The starting design was a nanobody (VHH) that sat with its CDR2 and CDR3 loops against a largely helical patch on the Holliday junction resolvase RecU.

Target sequence: MSNKSAGTQFEREFAARLAAEGFWVHRFQDNKNGQPCDVIAARNGEAYLFDCKDCKTDTFSLRRVEENQFNAMRLFDTTGNRRGMFAIRYPDQKIYLVDYEIVKIIRNNGKSSIPRHLIGMYGRTLEDWLDDLAVMGDKKNNGCRDWI

Starting nanobody: QVQLVESGGGLVQAGGSLRLSCAASGRTSGIKFIGWYRQAPGKQRELVAAIIIGELLYYGDFVKGRFTISRGNAKNTVYLQMNSLSVEDTAVYYCAASSDNRLLLRASPGDRYVYWGQGTQVTVSS

This is the structural model for those sequences.
Amino acid sequence: MSNKSAGTQFEREFAARLAAEGFWVHRFQDNKNGQPCDVIAARNGEAYLFDCKDCKTDTFSLRRVEENQFNAMRLFDTTGNRRGMFAIRYPDQKIYLVDYEIVKIIRNNGKSSIPRHLIGMYGRTLEDWLDDLAVMGDKKNNGCRDWI
Amino acid sequence: QVQLVESGGGLVQAGGSLRLSCAASGRTSGIKFIGWYRQAPGKQRELVAAIIIGELLYYGDFVKGRFTISRGNAKNTVYLQMNSLSVEDTAVYYCAASSDNRLLLRASPGDRYVYWGQGTQVTVSS
């Protein structure tokens, strides 16, 4: 019942939600060589790397993003995997997934935070992301979306 | 489809400047990024600068403040102002656009979701 235990609640909930959607999911809890993500998930031959950010206000502070997180996600990406993402939950309990490169670009453009009302420009809700994966996973039956 | 037409390339002395233009036409709604890549002989195509949804700007590390990407009033034209040019900047410069900003740093000539222009040669002489 510590503040640290409350801070990891979102990670557990996020991992549980992905598991309920049929992902193989593992939460990183121990210190490792190099900087770990919070969650790795796999489904349908694809691997996904996530770092979870639970926001207490209607803005996500980019001070919470460390350079080693970007480096880990970039390395993951260069091995042919899906681009790593930040999973950001705002106080309204909506979860947005944003590619790590987009977060890096926002910070490099001098922004210090991503407010709730702008997050939809940069990322997708978890629900929309899951829907998009279902469509992409059956490209033969719905190729128009990816092929136009 | 989207069509991209580059202009403004040419021969310039080291230390000089060039301004590249890219005019986009066709079905441009939904484009998430538009920008400039370059390819020097024997090298892979690399991202130079881009404008991303929300008017965010990206510059490759090698640019070091020498280049500026901007958008014209009509939003269908993108400019690359290149200053302080050196022989290492000699390359074919390609305008590129995509509806998938996940391809920003990985775009290549064969990528299905990236539209490419024909390229414009920039040659910097010493």

Residues are numbered sequentially along each chain, not by an antibody scheme. In CDR2, Ile52 and Tyr58 rested on target Ile105, Leu56 lay against target Ile106, Asn109 and Tyr122, and the backbone of Leu57 hydrogen-bonded to target Asn109. In CDR3, Asn101, Arg102 and Leu105 met target Ile102, Asp99 and Glu101, respectively. Binder Arg102 and Arg106 also lay near like charges, target Arg124 and Arg83.

All the complexes described here were computer models, and every binding outcome was predicted from them rather than measured. Each mutant was compared with the parent sequence, meaning the best design up to that point.

The first mutant combined Leu56Lys in CDR2 with Arg106His in CDR3 and was a far poorer predicted binder. It could not be placed reliably on the target, so its contacts were unknown. Lysine would bring a charge to the largely nonpolar site between target Ile106 and Tyr122, a plausible penalty, but the effects of the two swaps could not be separated.

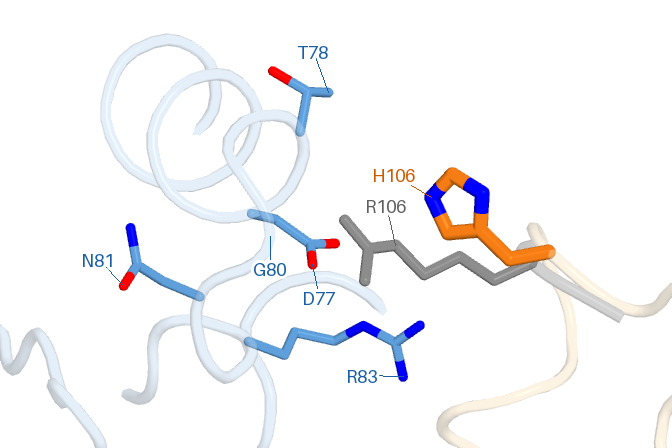
Arg106His near target Asp77, Thr78 and Arg83, with the mutant laid onto the parent's pose, the old side chain gray, the new one orange and target residues blue. In every panel, a dashed line is a polar contact in that particular model; the text follows the consensus of the predictions, so the two can differ.

Tyr58Ile, in CDR2, also gave a much poorer predicted binder. The tyrosine had leaned on target Ile105, and without it no convincing binding mode emerged. Isoleucine is hydrophobic but shorter and branched, so it probably could not reproduce the reach and flat face of the ring.

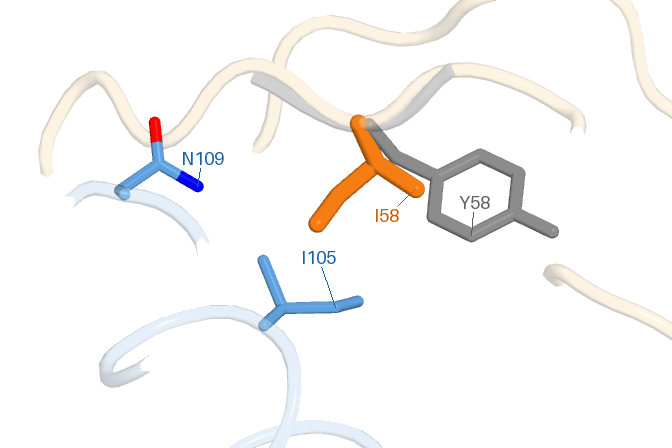
Tyr58Ile beside target Ile105 and Asn109, with the mutant superimposed on the parent's pose.

With Tyr113Asn in CDR3, the nanobody became a better predicted binder. Neither residue made lasting contact with RecU, but Lys32 in CDR1 gained a hydrogen bond to the backbone of target Met121. The benefit was presumably indirect, perhaps arising from how the loops settled. This mutant became the parent sequence.

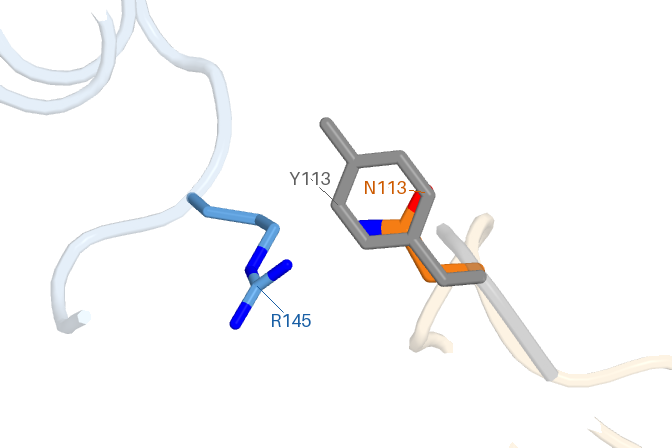
Tyr113Asn and target Arg145, with the earlier binder laid onto the new pose.

The CDR3 swap Arg106Asn made a poorer predicted binder. In the new parent sequence, the arginine formed a salt bridge with target Asp77 and lay against target Arg83 despite their like charges. Asparagine held no steady contact, and the nanobody shifted, bringing its Arg102 onto target Asp99 and taking its Leu56 off target Lys111. The arginine's reach and charge pairing apparently outweighed any repulsion.

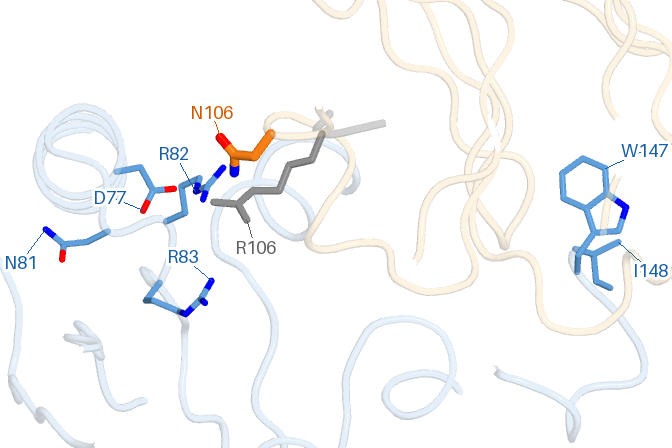
Arg106Asn among target Asp77, Asn81, Arg82 and Arg83.

Asn101Leu, also in CDR3, was a far poorer predicted binder. The asparagine had hydrogen-bonded to the backbone of target Met121, and the mutant yielded no trustworthy pose. A leucine side chain cannot make that bond, but without a pose it was unclear whether lost polarity or an awkward shape was responsible.

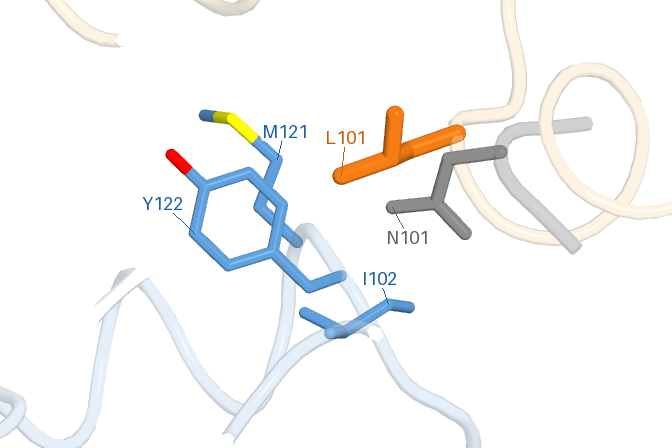
Asn101Leu beside target Ile102, Met121 and Tyr122.

A poorer predicted binder resulted from Gly54Ile in CDR2. Glycine had only grazed target Met121 and Tyr122, and the larger isoleucine found no stable partner. Binder Glu55 gained a salt bridge with target Lys111, but Leu56 lost its contact with that lysine, and Lys32 lost its bond to target Met121. Glycine permits backbone angles that isoleucine resists, so the swap may have distorted the loop.

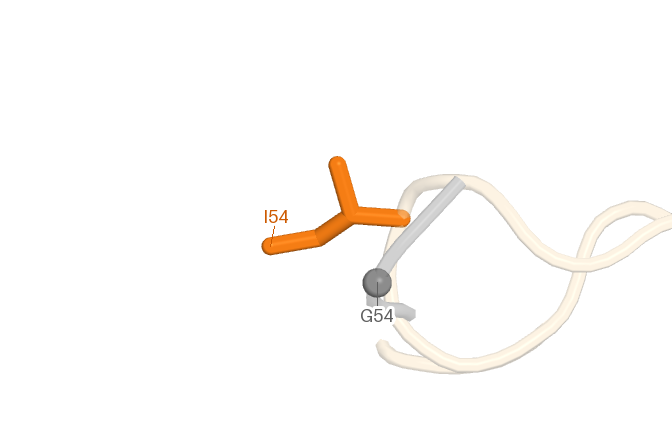
Gly54Ile, with the earlier binder laid onto the new pose and no target residue near enough to draw.

Ile52Leu in CDR2 and Leu105Phe in CDR3 together produced a better predicted binder. Leu52 rested on target Ile105, just as isoleucine had. At binder position 105, leucine had touched only target Glu101, whereas phenylalanine also reached target Arg83 and Ile105. An aromatic ring can cover both a hydrophobic residue and the nonpolar stems of charged ones, although this mutant alone could not assign the credit. Both swaps entered the parent sequence.

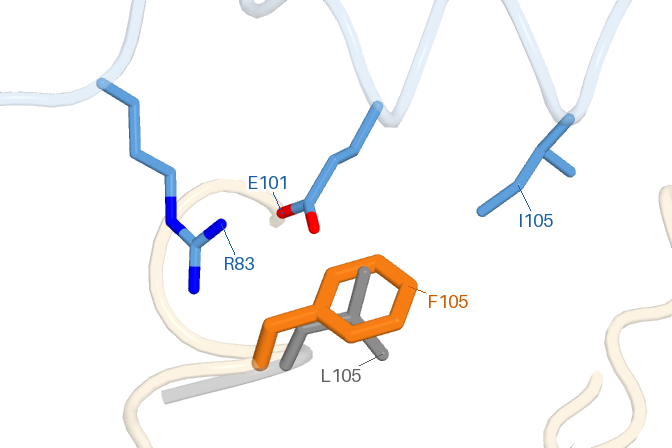
Leu105Phe with target Arg83, Glu101 and Ile105.

Phe105Glu turned that parent into a far poorer predicted binder. The ring had spanned target Arg83, Glu101 and Ile105, and with glutamate there was no dependable placement of the nanobody. Although glutamate could in principle pair with the arginine, it removed a broad nonpolar surface and would put a negative charge beside target Glu101, both likely costs.

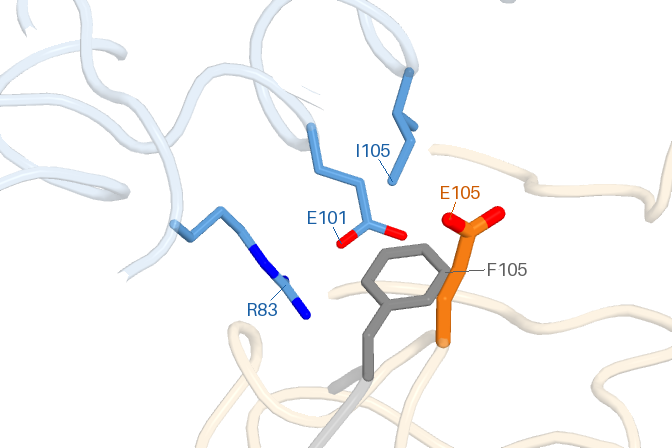
Phe105Glu next to target Arg83, Glu101 and Ile105.

The CDR3 mutant Arg102Gln was about as good a predicted binder as the parent sequence. Arginine had lain against the like-charged target Arg124, while glutamine settled on target Asp99, and binder Lys32 gained a hydrogen bond to the backbone of target Gly120. Relief from repulsion may have balanced the loss of the arginine's packing. The swap was not kept.

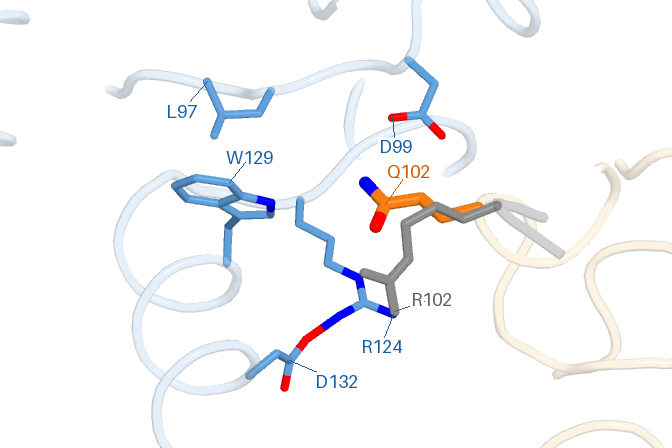
Arg102Gln amid target Asp99, Arg124, Trp129 and Asp132.

Phe105Leu, which restored the starting residue, gave a much poorer predicted binder. Leucine kept the contact with target Glu101 but did not reach target Arg83 or Ile105, and binder Leu56 also lost touch with target Ile105. New contacts from binder Ile53 and Asn101 to target Tyr122 did not compensate. Because Leu52 was still present, this mutant isolated the phenylalanine and pointed to it as the source of the earlier pair's gain.

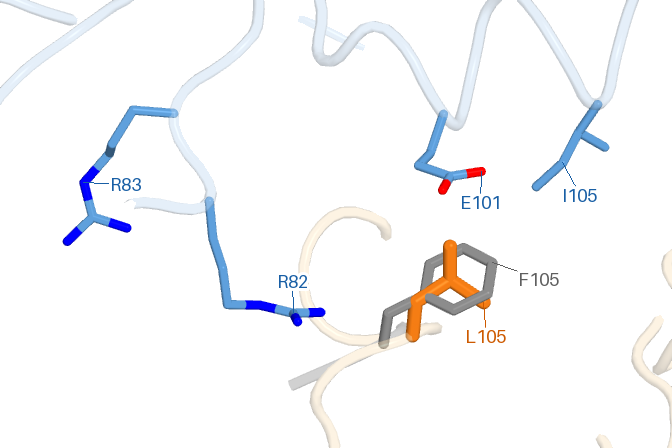
Phe105Leu alongside target Arg82, Arg83, Glu101 and Ile105.

Arg112Lys, further along CDR3, left predicted binding essentially unchanged. Neither side chain engaged the target steadily, and the positive charge was preserved, which probably explains the tolerance. The parent sequence retained arginine.

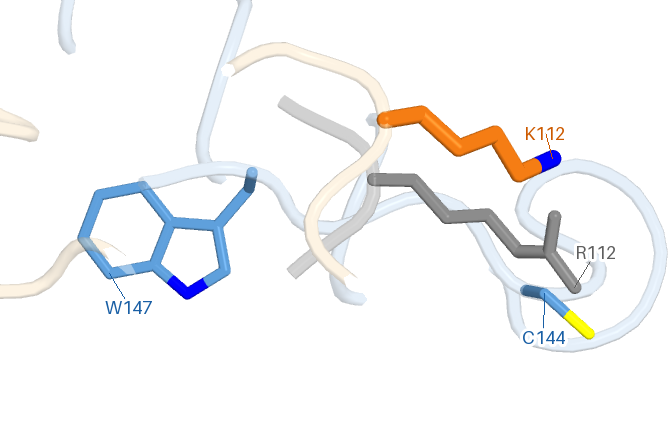
Arg112Lys with target Cys144 and Trp147.

The nearby swap Val114Ile made neither a better nor a poorer predicted binder. It exchanged similar branched hydrophobic residues at a position that had no persistent contact with RecU before or after. Valine stayed.

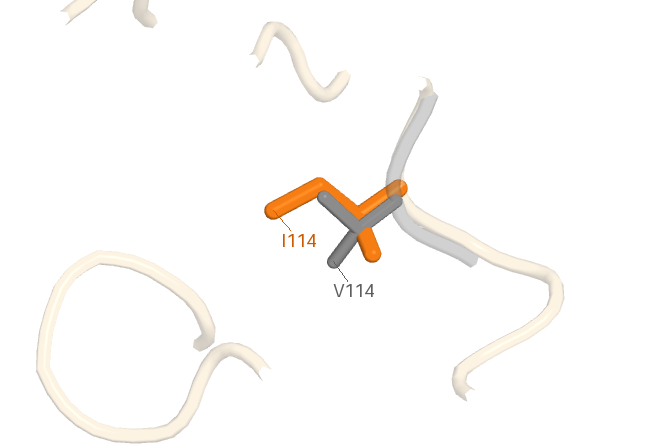
Val114Ile, with no target residue close enough to be shown.

Combining Asn101Ser and Phe105Val in CDR3 yielded a far poorer predicted binder. In this parent sequence, Asn101 touched target Ile102 and hydrogen-bonded to the backbone of target Tyr122, whereas serine merely rested against Tyr122. Valine, like leucine before it, reached only target Glu101. Binder Leu52 gained contact with target Tyr122, while Leu56 lost target Ile105. Removal of the ring could account for the decline, given the other swaps at position 105, but the serine's share remained unknown.

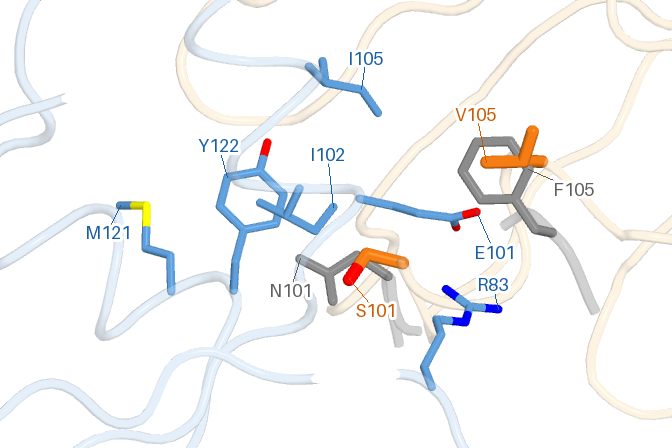
Phe105Val and Asn101Ser with target Arg83, Glu101, Ile102, Ile105 and Tyr122.

Asn101Ile was a better predicted binder and became the parent sequence. Isoleucine gave up the hydrogen bond to the target backbone and nestled against target Ile102 and Tyr122, suggesting that well-fitted nonpolar contact could more than replace it. Hydrophobicity alone was not the explanation, since leucine had fared so badly here. Isoleucine branches closer to the backbone and may have fitted better, but leucine was tested before Leu52 and Phe105 were present, so the surroundings may also have mattered.

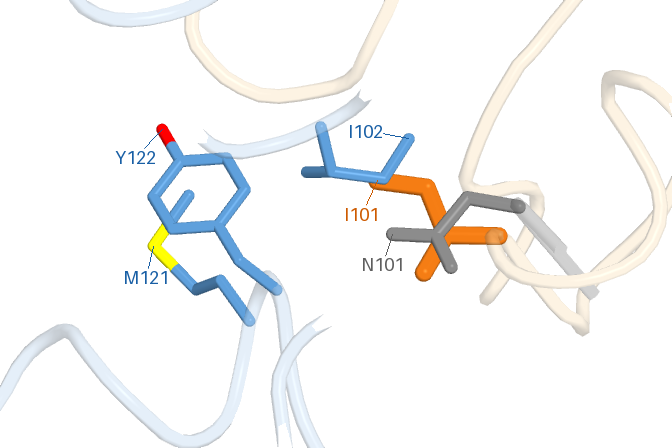
Asn101Ile beside target Ile102, Met121 and Tyr122.

Leu56Pro in CDR2, paired with Arg106Tyr in CDR3, made a much poorer predicted binder. Proline still touched target Ile106 and Asn109 but no longer reached Tyr122. Tyrosine stayed against target Arg83 and hydrogen-bonded to it, but the salt bridge that Arg106 made with target Asp99 in this parent was gone. The nanobody shifted, losing the hydrogen bonds from Lys32 to target Met121 and from the Phe105 backbone to target Arg83. Proline's rigidity, the missing charge or both could have been responsible.

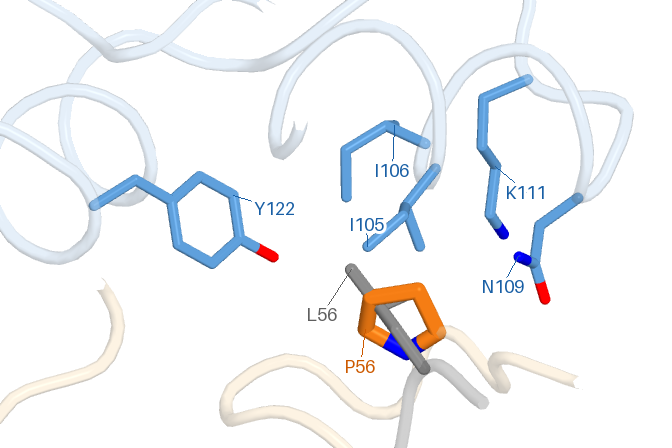
Leu56Pro among target Ile105, Ile106, Asn109, Lys111 and Tyr122.

The best design overall carried Ile52Leu, Asn101Ile, Leu105Phe and Tyr113Asn. It was a far better predicted binder than the starting nanobody, and its interface was modelled with confidence.

Final nanobody: QVQLVESGGGLVQAGGSLRLSCAASGRTSGIKFIGWYRQAPGKQRELVAAILIGELLYYGDFVKGRFTISRGNAKNTVYLQMNSLSVEDTAVYYCAASSDIRLLFRASPGDRNVYWGQGTQVTVSS

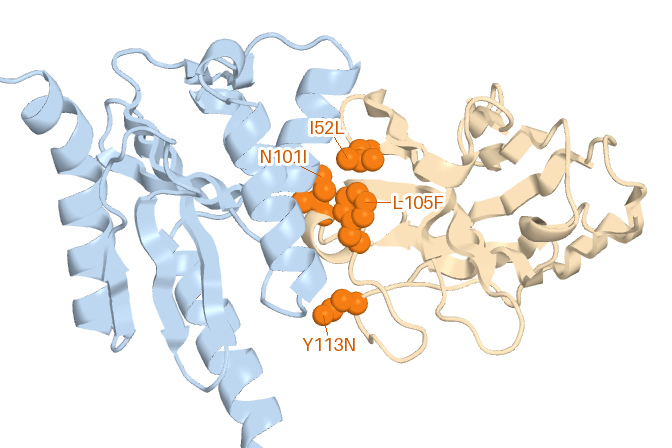
The whole final complex, with RecU pale blue, the nanobody pale orange and the side chains that differ from the start as orange spheres.

The predictions favored a binder that covered target Ile102, Ile105, Ile106, Met121 and Tyr122 with closely fitting nonpolar side chains. The clearest preferences were aromatic: Phe105 spanning target Arg83, Glu101 and Ile105, and Tyr58 on target Ile105. Isoleucine was favored at binder position 101, while Leu52, Ile53 and Leu56 completed the nonpolar surface. Around it, Lys32 hydrogen-bonded to the backbone of target Met121, and the Leu57 backbone to target Asn109. Position 106 did best with arginine, which could reach a target aspartate despite nearby positive charges. Away from the contact surface, asparagine was preferred to tyrosine at 113, and the swaps tried at 112 and 114 mattered little, as did glutamine at interface position 102.

The predictions disfavored smaller or acidic residues at binder position 105, isoleucine in place of Tyr58 or Gly54, asparagine at 106 and, in the setting tested, leucine at 101. Lysine and proline at 56 also looked unfavorable, though each was tried only alongside the loss of Arg106.